A tryptophan on one of the target's strands lay amid the binding site, with isoleucine, valine and methionine side chains nearby and a loop bearing a second tryptophan, a proline and a tyrosine. The target was a glyoxalase/bleomycin resistance protein/dioxygenase from Bacteroidota, and the binder was an 84-residue minibinder.

Target sequence: MKAIENIILPVSNQNISKEFYLKLGFQIVIEVDMGEGHQWIQLGLNDQYTTIALLKNWPYSKLVAGSFQGLILETDDIYREKEELERKGIYMSEIRETRSGKIAFIKDPDDNGLTIHQFIFRSQLNNLKK

Starting binder: SLERRLRALIKAALEAGDDMAALMINARFMQAVKDFYERYGPQNTGEAKLNERVAEAAKKWGRSVFDGKVDQQAKNDLLAVLSE

Modelled complex:
């Protein structure tokens, strides 16, 4: 495999979900009205190649809004992230200390689950890849 | 132009029978048309009119791709516009 190109997140209201992910720092790559209640909303994060798409259906698999529970987002400062997101009306769970850092959880408007992770060994891991 | 190159790729994907690839390229095409409109405003050129006709023709076909049952008449109508 060459890369992870795009990850489809199952949503029920594409515009509501778009606003939520924009508040997380995602940016619009594609937002077009494809007619008859279909939109293509595709979001990027920073300069990363991989995008997410907020879709209601997909011909190759059944999409169930709220069924996606595996998105993990890294942050440099989870306490600051919590403060900023809560100011925007997004509730983050209690921050839990782990052996490798800090984690917390948020849910999108359809109850898709996201994990927010501050990894304390990032610098050490990057040095090993040299 | 970017729009012309994207129209050519849509046509090639449709002719190869890859409707999902064509749909994904069409999403990028429609975004390119939207970006041009936002930067330069509406245009009354032959290419601008062609882009609008392609985008409109793609809607019925595109809906059928999302539904998993490609509408062949809508696909043929889109191909006809792309072949102008």
């Amino acid at each position: 495999m060459k890369a992870i190109e795009n990850i489809i997140l199952p949503v029920s209201n594409q515009n509501i979900s778009k606003e939520f992910y924009l508040k997380l720092g995602f940016q619009i790559v594609i937002e077009v009205d494809m007619g008859e209640g279909h939109q293509w909303i595709q979001l990027g994060l920073n300069d990363q190649y991989t995008t997410i798409a907020l879709l209601k259906n997909w011909p190759y698999s059944k999409l169930v809004a709220g069924s996606f529970q595996g998105l993990i987002l890294e942050t440099d400062d989870i306490y600051r992230e919590k403060e900023e997101l809560e100011r925007k009306g997004i509730y983050m769970s209690e921050i839990r200390e782990t052996r490798s850092g800090k984690i917390a959880f948020i849910k999108d408007p359809d109850d898709n689950g996201l994990t927010i992770h501050q990894f304390i060994f990032r610098s050490q891991l990057n040095n090993l890849k040299k | 132009s970017l729009e012309r190159r994207l129209r050519a790729l849509i046509k090639a994907a449709l002719e190869a029978g890859d409707d999902m690839a064509a749909l994904m390229i069409n999403a990028r095409f429609m975004q390119a048309v939207k970006d041009f409109y936002e930067r330069y405003g509406p245009q009354n050129t032959g290419e601008a009119k062609l882009n609008e006709r392609v985008a409109e023709a793609a809607k019925k076909w595109g809906r059928s791709v999302f539904d998993g049952k490609v509408d062949q008449q809508a696909k043929n109508d889109l191909l006809a516009v792309l072949s102008e």

Every structure here was computed, and every verdict on binding was a prediction drawn from a modeled interface, not a measurement.

At the start, the binder's helix 2 set Met20, Leu23, Met24, Ala27 and Met30 against this largely hydrophobic surface, while Gln31 and Lys34 hydrogen-bonded to the target's backbone. Helix 3 contributed Lys59, Arg63 and Phe66. Each mutant was made from the baseline, meaning the best binder so far, and compared with it.

## Mutant 1: Gln31Glu

After Gln31Glu in helix 2, the predicted affinity was lower, and the starting design remained the baseline. Both side chains rested against target Ile30 and Val32, but only glutamine hydrogen-bonded to the backbone of target Glu31. An amide can donate a hydrogen bond and a carboxylate cannot, which probably explained the loss.

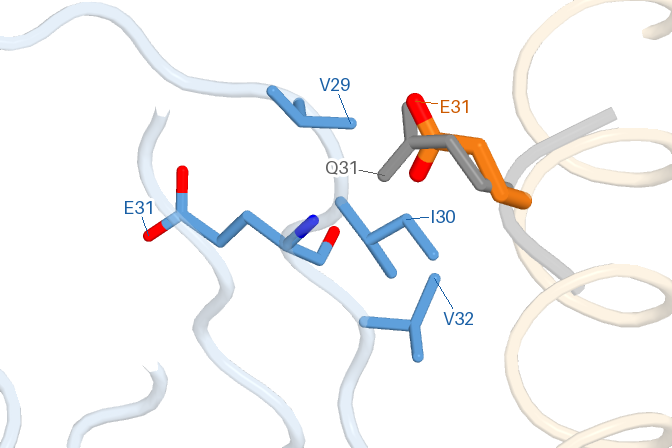
Gln31Glu, with the old side chain in gray, the new one in orange, and target Val29, Ile30, Glu31 and Val32 in blue. The close-ups each come from a single predicted structure, whose polar contacts are dashed; only those that persist from model to model count as bonds in the text.

## Mutant 2: Leu23Glu

Applied to helix 2, Leu23Glu was predicted to be neutral for binding and was not kept. Leucine's contact with target Met34 gave way to a hydrogen bond with target His38. Binder Phe66 gained contacts around target Asn57, while binder Lys59 lost touch with Met34. The gains and losses may have canceled.

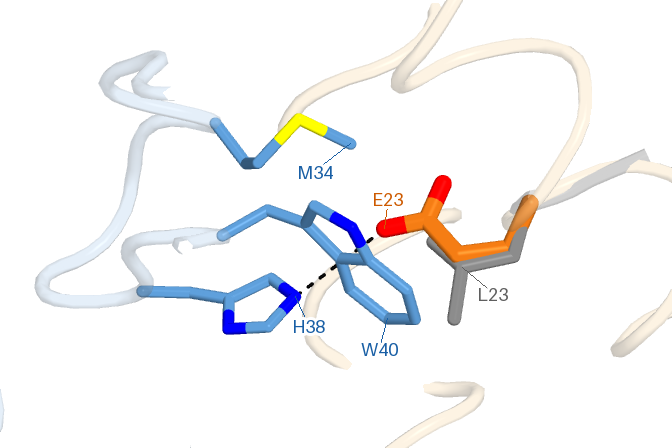
Leu23Glu beside target Met34, His38 and Trp40.

## Mutant 3: Arg28Ser

The mutation modeled here was Arg28Ser in helix 2, and it appeared to leave binding unaffected, so arginine stayed. Either side chain only grazed target Ile30, suggesting that there was little to lose in this baseline.

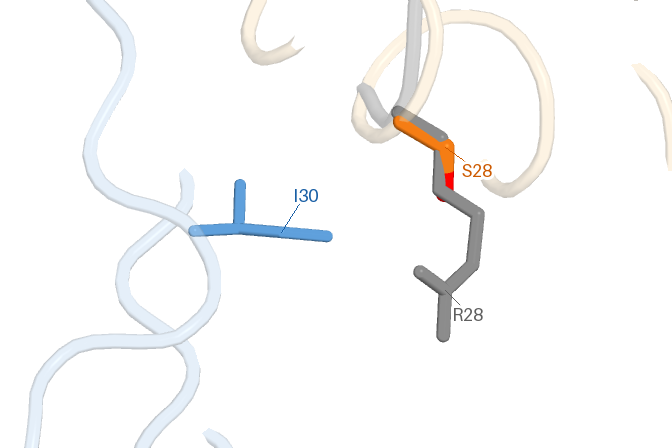
Arg28Ser near target Ile30.

## Mutant 4: Gln31Val

The binder with Gln31Val was a weaker predicted hit than the baseline and was set aside. It could not be placed reliably on the target, so its contacts were unknown. Like glutamate, however, valine lacks a side-chain donor for the backbone of target Glu31.

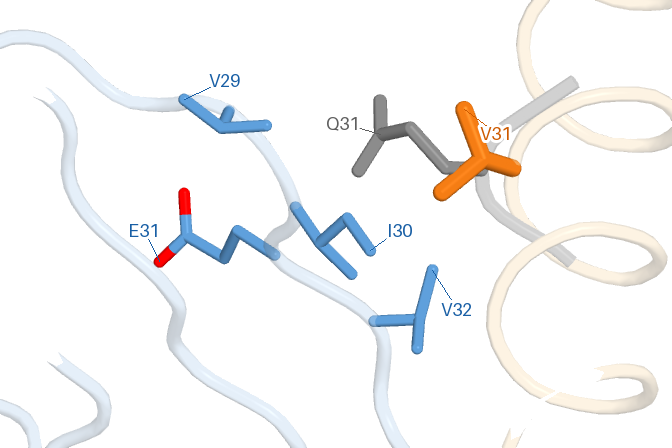
Gln31Val with target Val29, Ile30, Glu31 and Val32.

## Mutant 5: Arg63Ala

After Arg63Ala in helix 3, the computed affinity was higher, and this mutant became the baseline. Arginine had hydrogen-bonded to target His38 and the backbone of target Glu36, whereas alanine simply sat against Glu36. Elsewhere, binder Asn26 met target Met34, and binder Phe66 gained contact with target Trp58 and a bond from its own backbone to target Asn57. The small, helix-favoring residue may have let its neighbors settle better, outweighing the lost bonds.

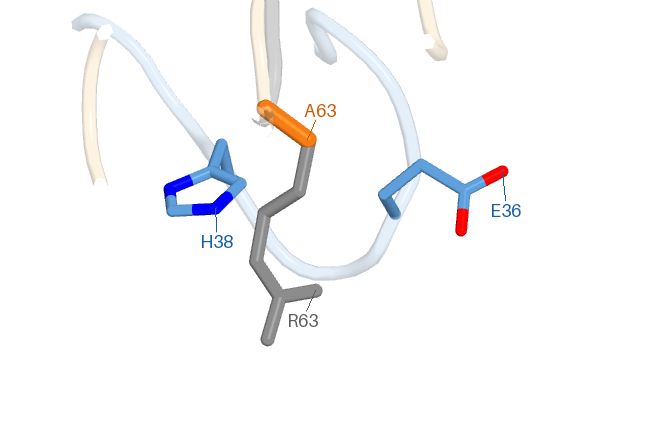
Arg63Ala beside target Glu36 and His38.

## Mutant 6: Gly68Val

Introduced into a binder loop, Gly68Val was predicted to be severely detrimental to binding and was dropped. Glycine had only brushed target Pro59, and the mutant gave no dependable model of the complex, so contacts did not explain the result. The loop may have needed a backbone conformation easy for glycine but strained for valine.

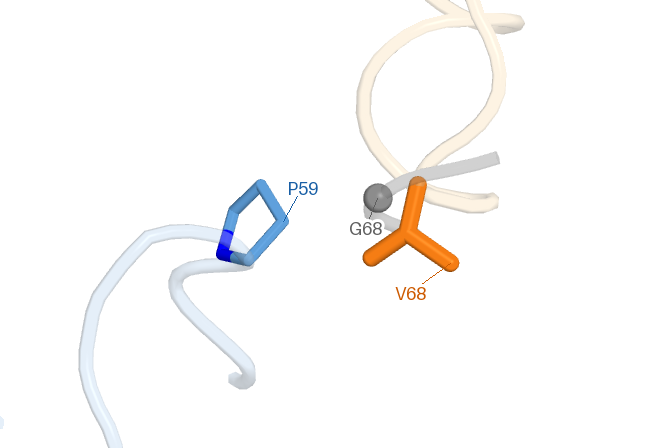
Gly68Val near target Pro59.

## Mutant 7: Lys34Tyr

Lys34Tyr was modeled in helix 2, and it appeared to impair binding, so lysine stayed. Lysine had hydrogen-bonded to the backbone of target Glu31, while tyrosine found no lasting partner. Its rigid ring presumably could not put a donor where the flexible lysine had reached.

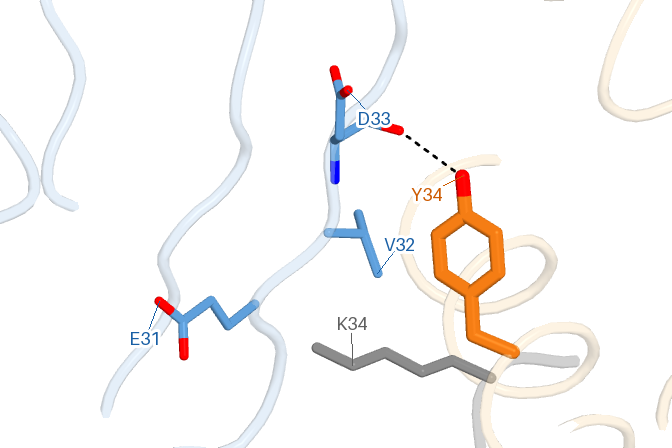
Lys34Tyr with target Glu31, Val32 and Asp33.

## Mutant 8: Ala63Val

With Ala63Val, the binder was a far weaker predicted hit, and alanine was retained. Valine touched target Gly35 and His38 as well as Glu36, but binder Met20 lost target Pro59 and binder Asn26 lost target Met34. Size alone was an unlikely cause, since the larger arginine had been less costly relative to alanine. Valine branches next to the backbone, which may have strained helix 3 or wedged it away from the target.

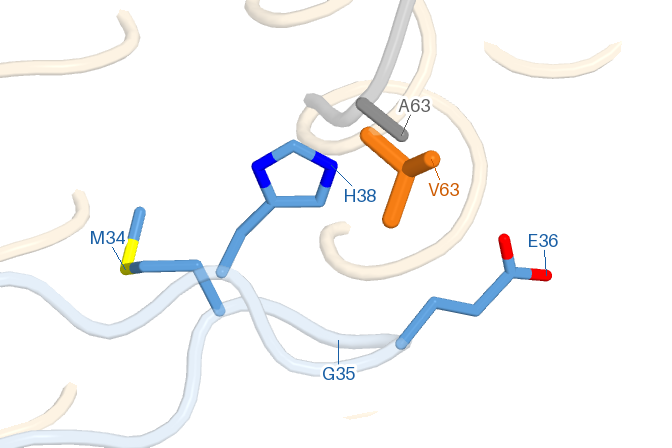
Ala63Val among target Met34, Gly35, Glu36 and His38.

## Mutant 9: Gly62Asn

After Gly62Asn in helix 3, the predicted affinity rose, and the mutation joined Arg63Ala in the baseline. Glycine had made no persistent contact, whereas asparagine lay against target Met34 and hydrogen-bonded to its backbone. Binder Leu23 also reached target Trp58, and binder Asp67 bonded to target His38, although binder Met20 and Asn26 lost target Pro59 and Met34, respectively. A short amide seemed well suited to filling this space and pairing with the exposed backbone.

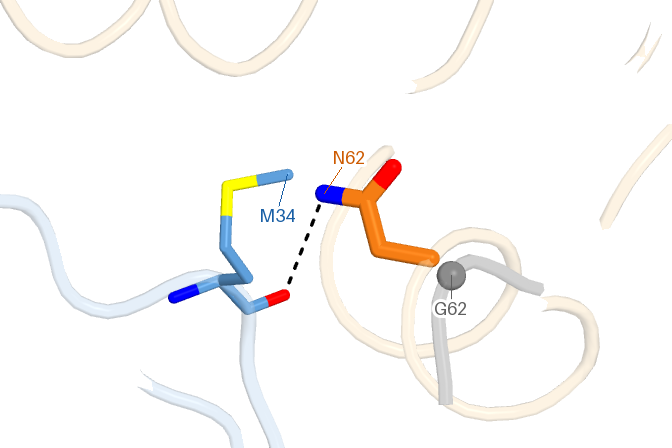
Gly62Asn beside target Met34.

## Mutant 10: Lys34Tyr

Applied to the updated baseline, Lys34Tyr was again predicted to be detrimental to binding and was not kept. The bond to the backbone of target Glu31 disappeared as before, with nothing in its place. The added bond on helix 3 had apparently not made this one dispensable.

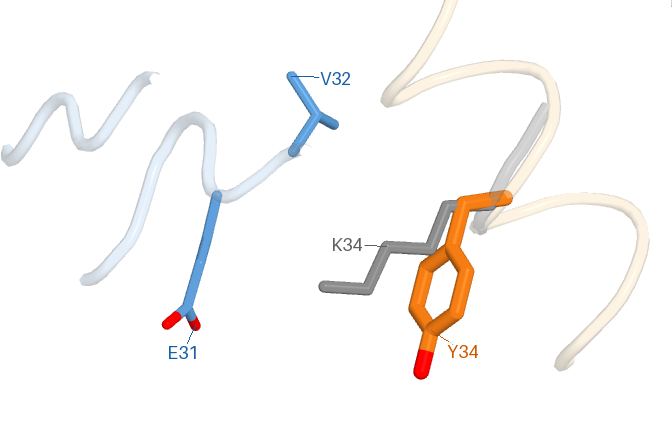
Lys34Tyr with target Glu31 and Val32.

## Mutant 11: Arg28Met

The model in this case carried Arg28Met, which appeared to leave binding about the same, and the baseline stood. Methionine, like arginine and serine, merely skimmed target Ile30, so its hydrophobic side chain probably buried little surface.

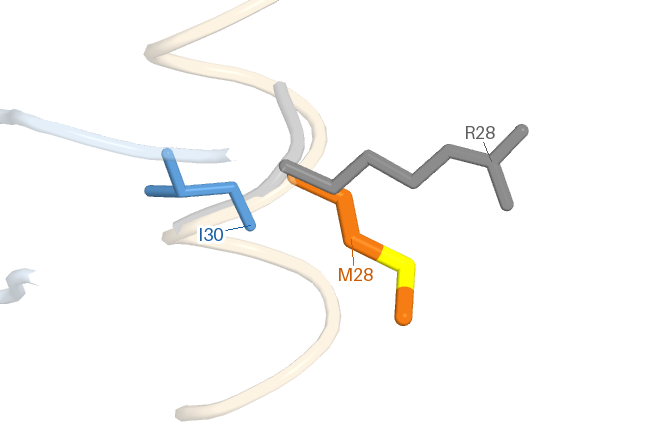
Arg28Met near target Ile30.

## Mutant 12: Met20Gln

The binder with Met20Gln in helix 2 was a stronger predicted hit and became the baseline. Glutamine preserved methionine's contacts with target Trp58 and Tyr60. A hydrogen bond from the binder's backbone to Tyr60 was replaced by one to the backbone of target Pro59. Binder Asp19 now touched and bonded to Tyr60, and binder Leu23 exchanged target Trp40 for Pro59. Glutamine plausibly suited this loop by combining methionine's reach with a polar tip.

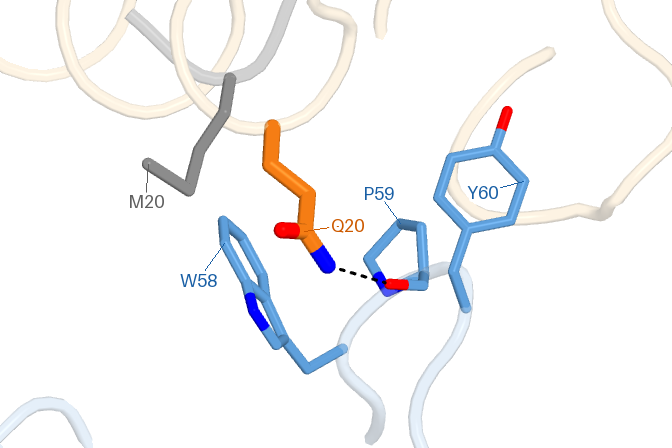
Met20Gln with target Trp58, Pro59 and Tyr60.

## Mutant 13: Asp19Trp

After Asp19Trp in helix 2, the modeled affinity was lower, so aspartate stayed. Tryptophan spread over target Trp58, Pro59 and Tyr60 but gave up the hydrogen bond to Tyr60. Binder Gln20 lost its bond to Pro59 and its contact with Tyr60, and binder Met24 lost Trp58. The large ring seemed to gain its contacts at its neighbors' expense.

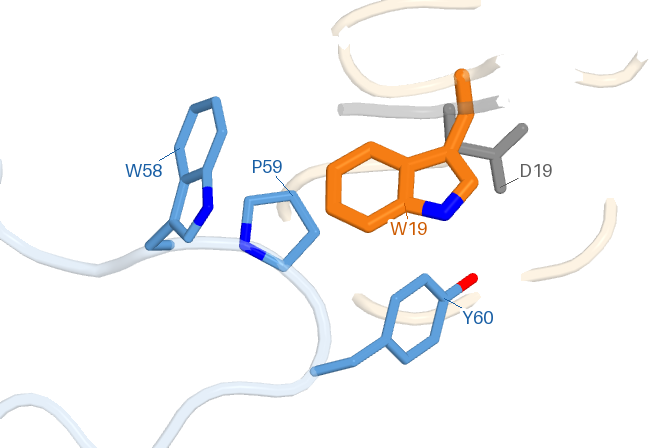
Asp19Trp with target Trp58, Pro59 and Tyr60.

## Mutant 14: Ala58Ser

Placed in helix 3, Ala58Ser was predicted to be neutral for binding and was not adopted. Both residues made only glancing contact with target Met34, so the added hydroxyl probably had little to engage or disturb.

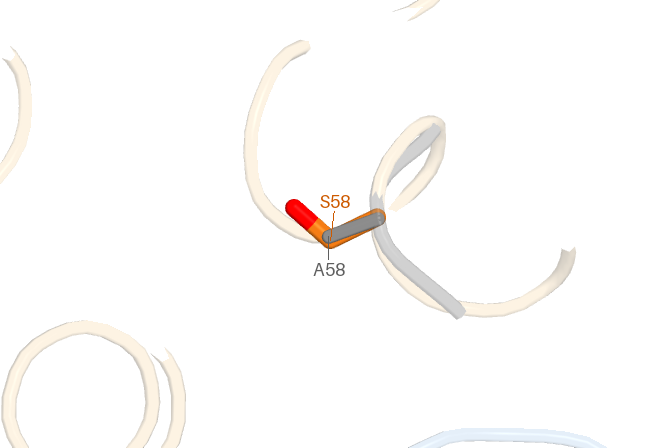
Ala58Ser, with no target residue close enough to be drawn.

## Mutant 15: Ala63Arg

The reversion Ala63Arg was modeled next, and it appeared to impair binding, leaving the baseline unchanged. Arginine recovered its bond to the backbone of target Glu36 and leaned on target His38. Binder Asp67 was relieved of the like charge on Glu36 but lost its bond to His38, and binder Gln20 lost target Tyr60. Once again, arginine's own contacts seemed not to repay the disturbance elsewhere.

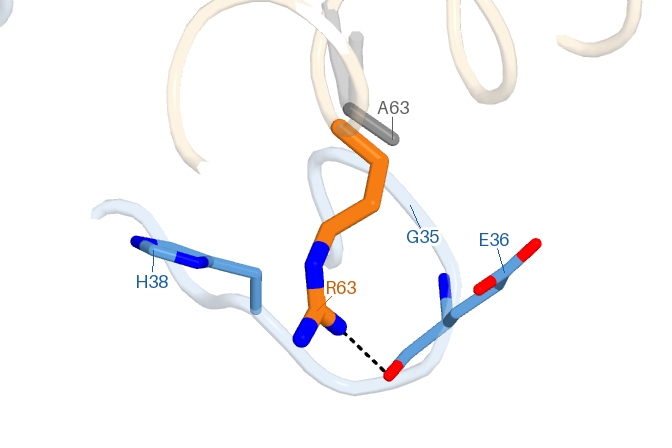
Ala63Arg beside target Gly35, Glu36 and His38.

## Mutant 16: Leu23Phe

Carrying Leu23Phe, the binder was a much weaker predicted hit than the baseline, and leucine was retained. Leucine had rested on target Trp58 and Pro59, whereas phenylalanine met target Met34, Trp40 and Trp58. Binder Asp19 lost its hold on target Tyr60, and binder Gln20 lost Trp58. Since glutamate had been tolerated in an earlier baseline, the ring's bulk was the likely problem.

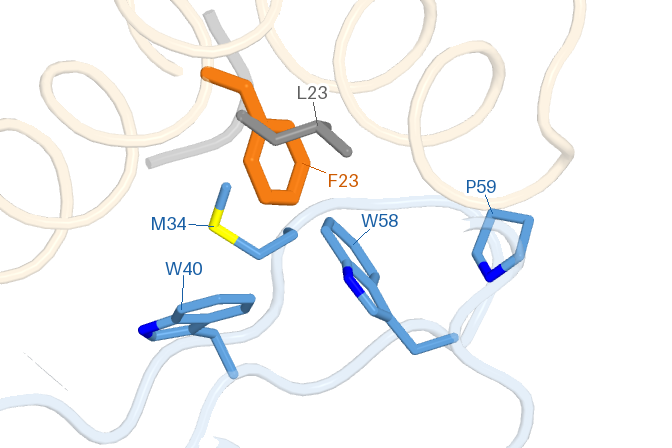
Leu23Phe among target Met34, Trp40, Trp58 and Pro59.

## Mutant 17: Lys59Leu

After Lys59Leu in helix 3, the expected affinity fell, and the mutation was discarded. Both residues lay against target Met34 and Gly35, so the contacts offered no explanation. Lysine's positive charge may have complemented nearby target Asp33.

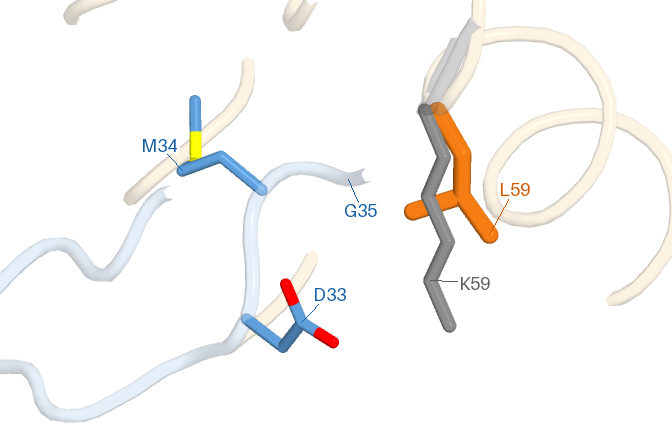
Lys59Leu beside target Asp33, Met34 and Gly35.

## Mutant 18: Arg28Val

Applied to this baseline, Arg28Val was predicted to be detrimental to binding and was not kept. Arginine by now formed a salt bridge with target Glu5, while valine scarcely reached target Ile30. The neutral serine and methionine mutations had been made in baselines without that bridge, so its loss could explain the difference. Valine's poor fit to helices may also have contributed.

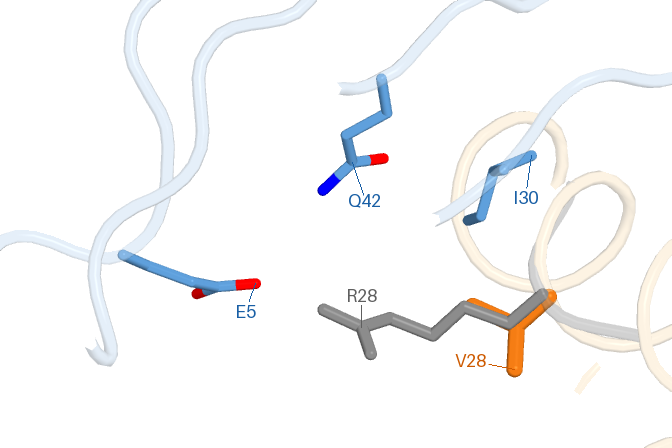
Arg28Val with target Glu5, Ile30 and Gln42.

## The final design and the target's preferences

The best design of the series combined Met20Gln, Gly62Asn and Arg63Ala. It ranked far above the start in predicted binding, and its interface was modeled with confidence.

Final binder: SLERRLRALIKAALEAGDDQAALMINARFMQAVKDFYERYGPQNTGEAKLNERVAEAAKKWNASVFDGKVDQQAKNDLLAVLSE

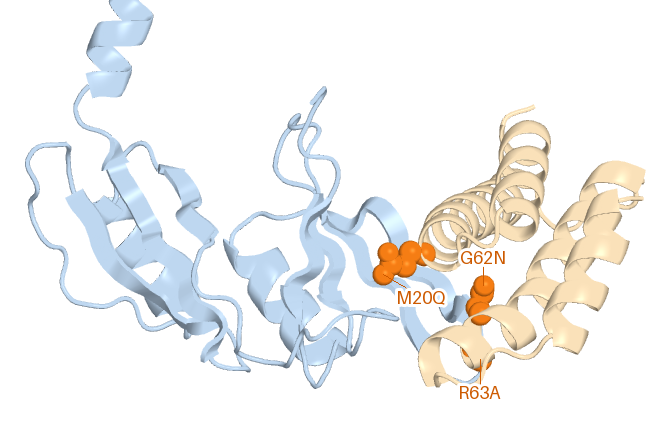
The final complex, with the target in pale blue, the binder in pale orange, and side chains that differ from the start as orange spheres.

The predictions favored a hydrophobic center bordered by hydrogen bonds. Binder Met24, Ala27, Met30 and Phe66 together covered target Ile30, Val32, Met34 and Trp40, although these binder positions were never varied. Around them, the preferred side chains could bond to the target's backbone: binder Gln31 and Lys34 to Glu31, binder Asn62 to Met34, and binder Gln20 to Pro59. Elsewhere on the binder, the models favored a small alanine at 63, a medium-sized residue such as leucine at 23, aspartate at 19 and lysine at 59, with arginine worth keeping at 28 where it reached target Glu5.

The predictions argued against aromatic rings at binder positions 19, 23 and 34, valine at 28, 31 and 63, glutamate at 31 and leucine at 59. The heaviest predicted penalties came from phenylalanine at 23, valine at 63, and valine in place of the loop glycine at 68.